Point mutations in a nanobody against a Eubacteriales recombinase domain

The target was a Eubacteriales protein containing a resolvase/invertase-type recombinase catalytic domain. The site covered a helix with exposed aromatic and charged side chains, a neighboring strand and nearby loops. All structures and binding effects here came from computation, not experiment.

Target sequence: MEKIKQAWIYCAIDAPEDTHGRLKEQFKRLYDYAEQGEFETIGSSSDCGSRPLMDRPGFRHFIEVAKKGRANVMLVINRNPLSYSSMQLAQIQAMAESLNVEIWSPQEGRIF

Starting nanobody (VHH): EVQLVESGGGLVQAGGSLRLSCVASGIDLGSYMLAWYRQPPGNERDWVATIIDGTTFYADSVKGRFTVSRDNAKNTLYLQMNSLEPEDTATYYCWDDVERIWGQGTLVTVSS

Predicted complex (target, then binder):
């Protein structure tokens, strides 16, 4: 089976520390999703805290990889790690389009 | 203050084996997501493997040949590499996703 999409696993929680293993659960869920959905996992990053997405070092790491053409999909557990604001989600969608990347989740499929 | 130090690289013939070590200081490796990445000459870093609480995940290119393990008492992450191929030639880095730091890397050269 040929894997066509090169995926980056992005895990995030709004707490300052992952004391309940939530990042670990996201990674496992997303890795399994990637294996089932014909995505090739090429890396991962994670963030803790409530900073805006564009200020998060783990997300910025994805952006750097995507700008080099190495990742064309980001996998997230759902929309919550991205933003709760419709304005910020529109900005994220525009960024994804400019970088030629897709954002997917297990429950929603392709979000952007 | 927080440091990751990789070792165990070297020159090996195709089909051979090497074990890499990553010793951590200033942090406790036992509770977080840890990974191995590699950077082939003239290329970007590629994900190799991740370990989360004893559960391991591998890139397709190394499944069945590489094994990640951890010794919490020694605060050390290992990468056992078997059936090495020339395409495995790279500088290997360990990565701590919580502290967001890289080690200095250890060079593995696989000759044909």
């Amino acid at each position: 089976m040929e894997k066509i999409k090169q995926a980056w696993i992005y895990c995030a929680i709004d707490a300052p520390e992952d004391t309940h293993g939530r990042l670990k659960e996201q990674f496992k869920r997303l890795y399994d999703y990637a294996e089932q959905g014909e995505f090739e996992t090429i890396g991962s990053s994670s963030d803790c805290g409530s900073r805006p997405l564009m200020d998060r070092p783990g997300f910025r790491h994805f952006i750097e990889v995507a700008k080099k053409g190495r990742a064309n999909v980001m996998l997230v557990i759902n929309r919550n790690p991205l933003s709760y604001s419709s304005m910020q989600l529109a900005q994220i969608q525009a960024m994804a389009e400019s970088l030629n990347v897709e954002i997917w989740s297990p429950q929603e499929g392709r979000i952007f | 203050e927080v440091q990751l130090v990789e070792s165990g690289g070297g020159l090996v013939q195709a089909g051979g084996s090497l074990r890499l070590s990553c010793v951590a200081s200033g942090i406790d490796l036992g509770s977080y997501m840890l990974a191995w990445y590699r950077q082939p000459p003239g290329n970007e870093r590629d994900w190799v493997a991740t370990i989360i609480d004893g559960t391991t995940f591998y890139a397709d290119s190394v499944k069945g040949r590489f094994t990640v393990s951890r010794d919490n008492a020694k605060n050390t992450l290992y990468l056992q590499m078997n059936s090495l191929e020339p395409e495995d030639t790279a500088t290997y880095y360990c990565w701590d996703d919580v502290e967001r730091i890289w080690g200095q890397g250890t060079l593995v050269t696989v000759s044909s």

Numbering runs sequentially along each chain, without an antibody scheme. At the start, the binder's CDR2 lay against the target helix carrying K24, F27, K28 and Y31, while CDR3 reached target S46 and P57. The binder's framework took part too, with W47 against target Y31 and residues 41 to 43, and salt bridges to target E35, K68 and R70. Each round mutated the best design so far and was compared with it.

Round 1 tried D97P in CDR3, a large predicted loss. The aspartate had hydrogen bonded to target S46, including its backbone, and the variant could not be placed reliably. Proline has no polar side chain and restricts the loop, either of which could have mattered.

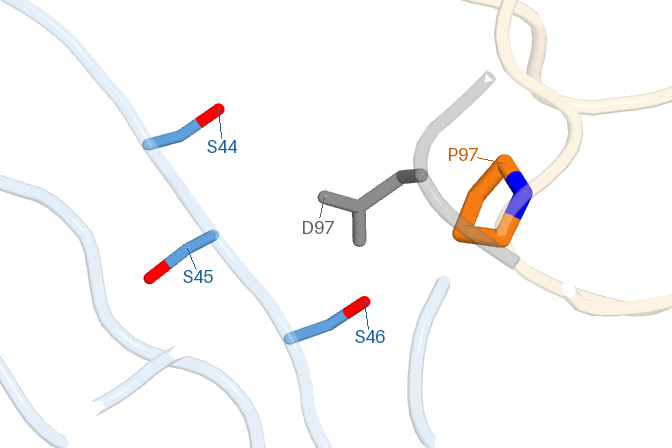
D97P near target S44, S45 and S46, with the old side chain gray, the new one orange and target residues blue. These views use one predicted model apiece and draw its polar contacts as dashes; a bond that most other predictions lack is treated as absent in the text.

Round 2 combined F57H in CDR2 with D97N and V98Y in CDR3, and computed binding went down sharply. Binder F57 had rested on target F27, K28 and Y31, D97 had held target S46, and V98 had no steady partner. No dependable binding mode emerged, and this round could not assign the blame.

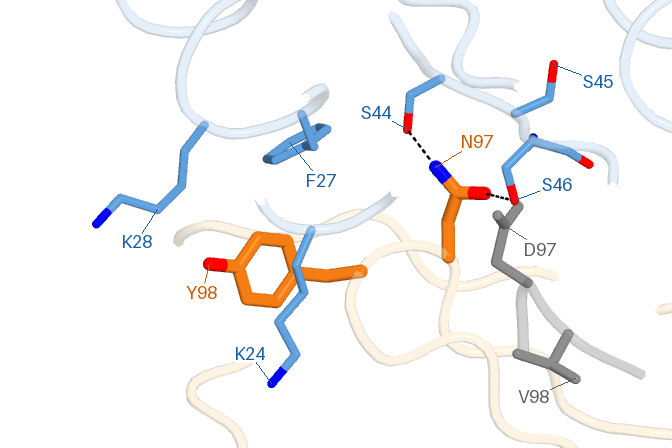
D97N and V98Y with target K24, F27, K28 and S44 to S46.

Round 3 took F57H alone, which gave a much poorer predicted binder. Its position on the target was uncertain, so this mutation was enough to unsettle the complex. The smaller, more polar histidine ring probably suited target F27 and Y31 less well than phenylalanine.

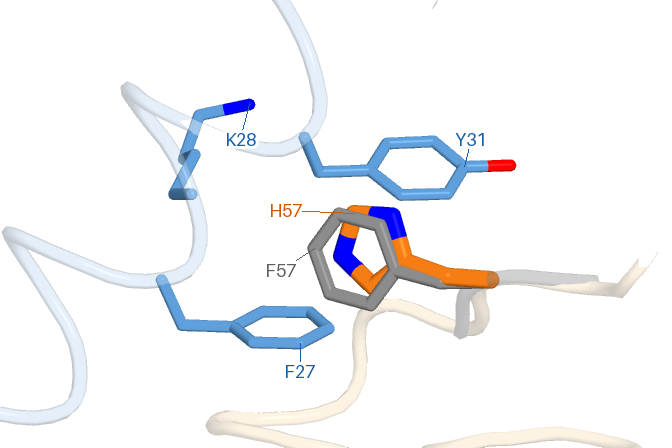
F57H beside target F27, K28 and Y31.

In round 4, D53Y in CDR2 was computed to be strongly unfavorable. The aspartate had formed a salt bridge with target K24, and the variant had no well-defined placement. Losing the charge pair was a plausible cause, as was the added bulk.

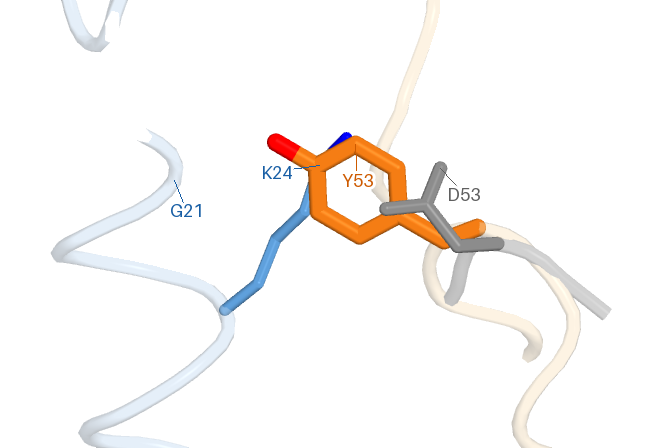
D53Y near target G21 and K24, with the variant laid onto the earlier design's pose.

With F57I in round 5, predicted affinity was far lower. Again the model could not settle on a complex. Isoleucine is hydrophobic but branched, which suggested that the patch around target F27 and Y31 needed a flat ring as well as nonpolar surface.

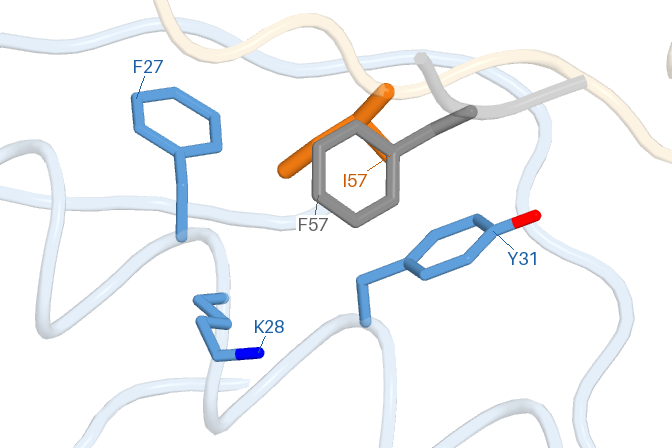
F57I with target F27, K28 and Y31.

Round 6 introduced R100S in CDR3, a predicted loss. Arginine had lain against target P57, whereas serine only grazed P57 and G58 and was probably too short to replace that packing. The starting nanobody remained the best design so far.

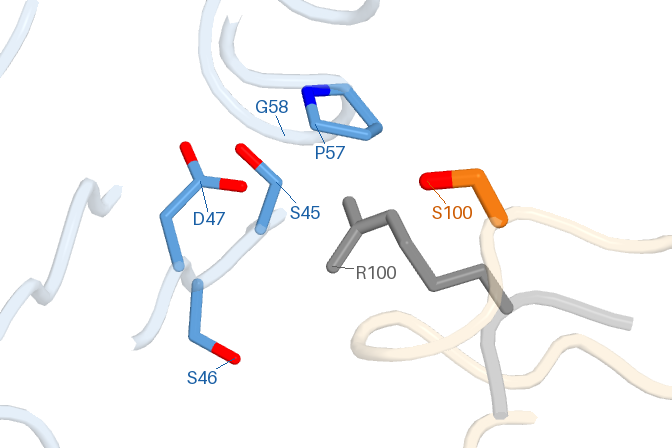
R100S near target S45 to D47, P57 and G58.

Round 7 brought together S31N in CDR1, F57Y and D97E, and computed binding went up. Binder N31 brushed target K24, where serine had made no lasting contact. Binder Y57 kept target F27 and Y31 but let go of K28, and the longer E97 reached target L23 while still hydrogen bonding to S46.

The nanobody also shifted. Its R45 gained a backbone hydrogen bond to target H61, its W47 traded target I42 for F27 and S44, and its R100 left target P57. No single mutation could be credited from this round, and all three were carried forward.

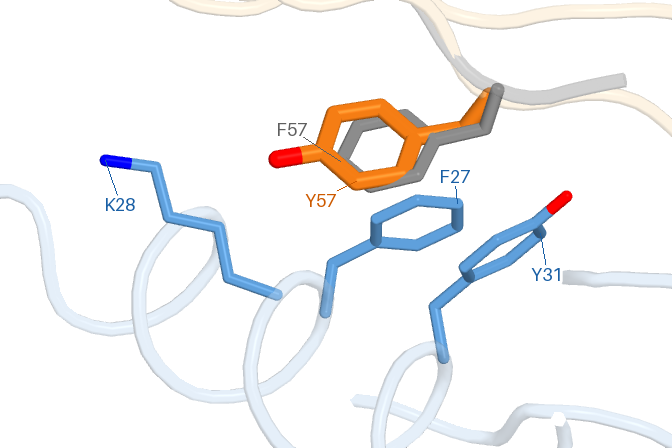
F57Y against target F27, K28 and Y31.

Y57H, in round 8, was a large predicted loss. Tyrosine's packing on target F27 and Y31 gave way to an uncertain placement. As in round 3, histidine seemed too small or too polar here.

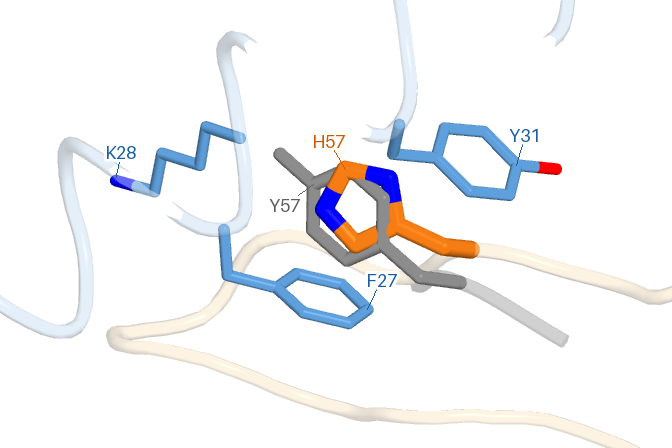
Y57H beside target F27, K28 and Y31.

Round 9 made the reversion Y57F, and predicted affinity was lower. Phenylalanine regained target K28, and some other starting contacts returned, but the binder lost backbone hydrogen bonds from R45 to target H61 and from D60 to target T41. This isolated a benefit of tyrosine in this background. Its hydroxyl had no modelled hydrogen bond to the target, so it may have acted through the seating of the whole nanobody.

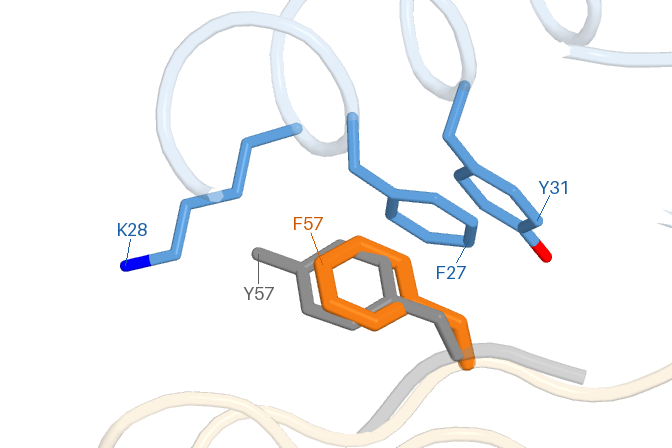
Y57F with target F27, K28 and Y31.

Round 10 tested E97N, which made a far poorer predicted binder. Glutamate had touched target L23 and hydrogen bonded to S46, while the variant could not be positioned with confidence. Since the shorter aspartate had also bonded to S46, the missing carboxylate seemed a likelier cause than length alone.

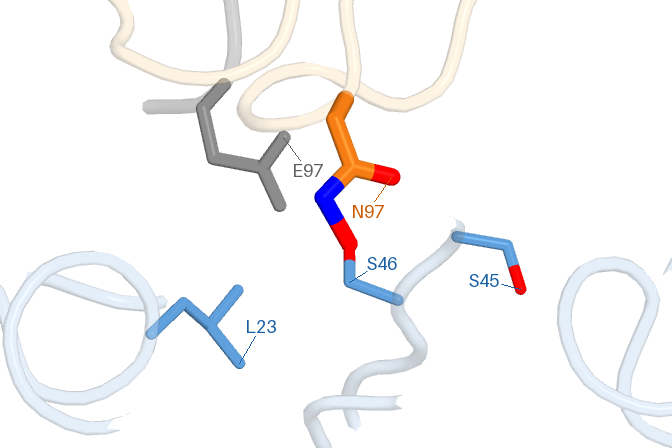
E97N near target L23, S45 and S46.

In round 11, I52E in CDR2 sent computed binding down steeply. Isoleucine had sat against target K24, F27 and K28, and no reliable complex was found without it. The lysines might look inviting for an acid, but this position probably needed nonpolar contact with their carbon chains and the F27 ring.

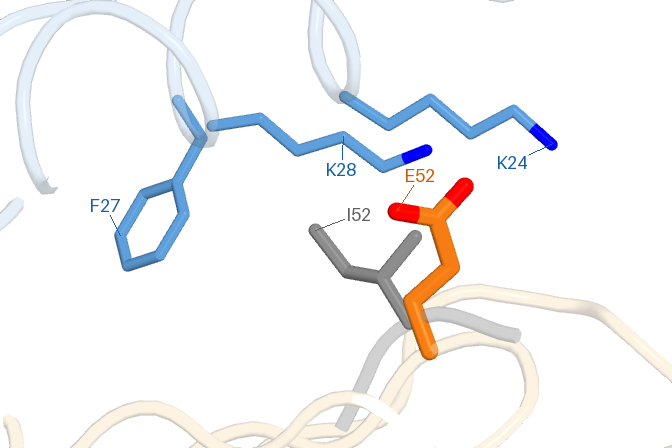
I52E among target K24, F27 and K28, with the variant laid onto the earlier design's pose.

Round 12 tried M33W in CDR1, a predicted gain. Methionine had touched target K24 and F27, and the broad indole kept both while adding L23, probably covering the helix more fully. Binder E97 also gained a hydrogen bond to the target S46 backbone, and R100 a salt bridge with target D47. Binder W47 moved from target F27 back to I42, and Y37 and R45 lost their hydrogen bonds to target S44 and H61. W33 was kept.

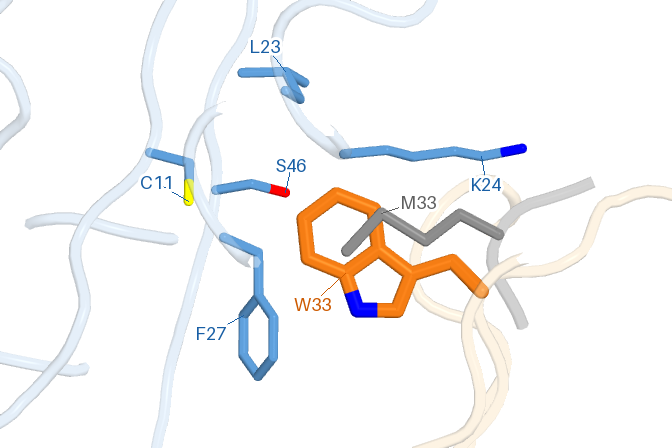
M33W with target C11, L23, K24, F27 and S46.

V98Y on its own, in round 13, was computed to be favorable. Where valine had found no steady partner, tyrosine packed against target D18 and K24 and hydrogen bonded to D18. Its reach and polar tip seemed to extend the interface, and it joined the best design so far. The same mutation had appeared in round 2, where its companions may have hidden any benefit.

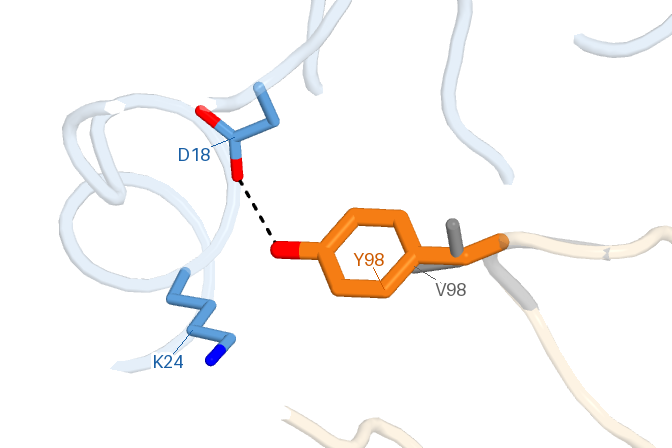
V98Y beside target D18 and K24.

With R100G in round 14, computed binding went down. By then the arginine had a hydrogen bond to the target S46 backbone as well as its salt bridge with D47. Glycine, having no side chain, kept no regular contact.

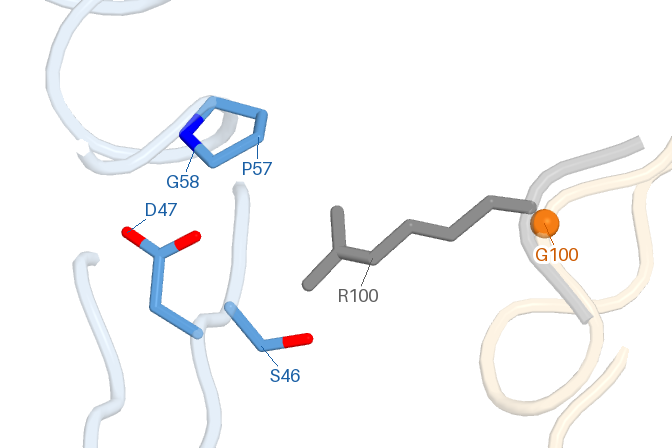
R100G near target S46, D47, P57 and G58.

Round 15 combined Y57W, E97Y and R100E, and predicted affinity was much lower. The nanobody was modelled at a different site. Binder W57 met target M95 and S98 instead of F27 and Y31, Y97 met target Q88 and Q91, and E100 met target S85 and Q88. Removing the CDR3 bonds to target S46 and D47 may have released the original site, though the mutations' effects could not be separated.

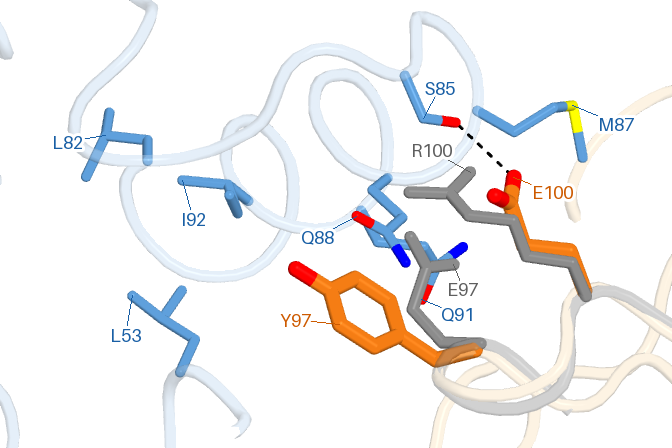
E97Y and R100E near target S85, Q88 and Q91, with the old binder laid onto the new pose.

Round 16 tested Y98E, giving a poorer predicted binder. Glutamate held neither target D18 nor K24, and binder W47 lost target Y31, although W33 picked up target S46. The missing ring probably mattered, and the acidic D18 may have repelled the new charge.

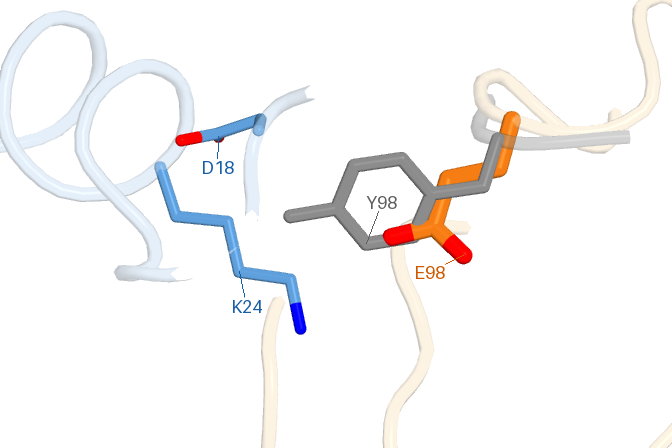
Y98E with target D18 and K24.

In round 17, R100E alone was computed to be unfavorable. The bonds to target S46 and D47 disappeared with nothing in their place. An acid is a poor match for D47, but glycine and serine had also brought predicted losses, so the absence of arginine may have been explanation enough.

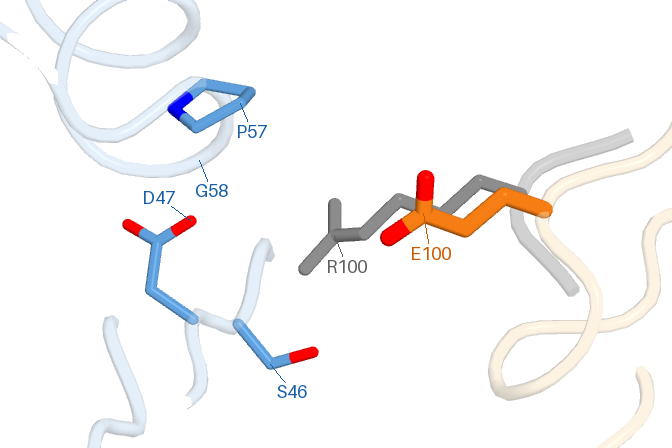
R100E near target S46, D47, P57 and G58.

The best design overall came from round 13 and carried S31N, M33W, F57Y, D97E and V98Y. It was a far better predicted binder than the start, with a confidently modelled interface in which binder N31 hydrogen bonded to target K24.

Final sequence: EVQLVESGGGLVQAGGSLRLSCVASGIDLGNYWLAWYRQPPGNERDWVATIIDGTTYYADSVKGRFTVSRDNAKNTLYLQMNSLEPEDTATYYCWDEYERIWGQGTLVTVSS

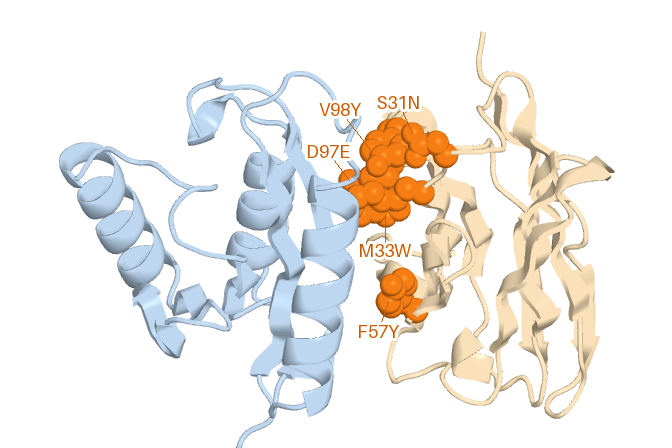
The final complex, with the target pale blue, the binder pale orange and side chains that differ from the start as orange spheres.

For this target, the predictions favored covering helix residues L23, K24, F27 and Y31 with tryptophan at binder position 33, nonpolar isoleucine at 52 and tyrosine at 57, with aspartate at 53 paired to target K24. In CDR3 they favored an acid at 97 for target S46, tyrosine at 98 for target D18 and K24, and arginine at 100 for target S46 and D47. The binder's W47 and framework salt bridges persisted, but were never tested by mutation.

The predictions argued against histidine or isoleucine at binder position 57, an acid at 52 or 98, tyrosine at 53, proline or asparagine at 97, and a small or acidic residue at 100.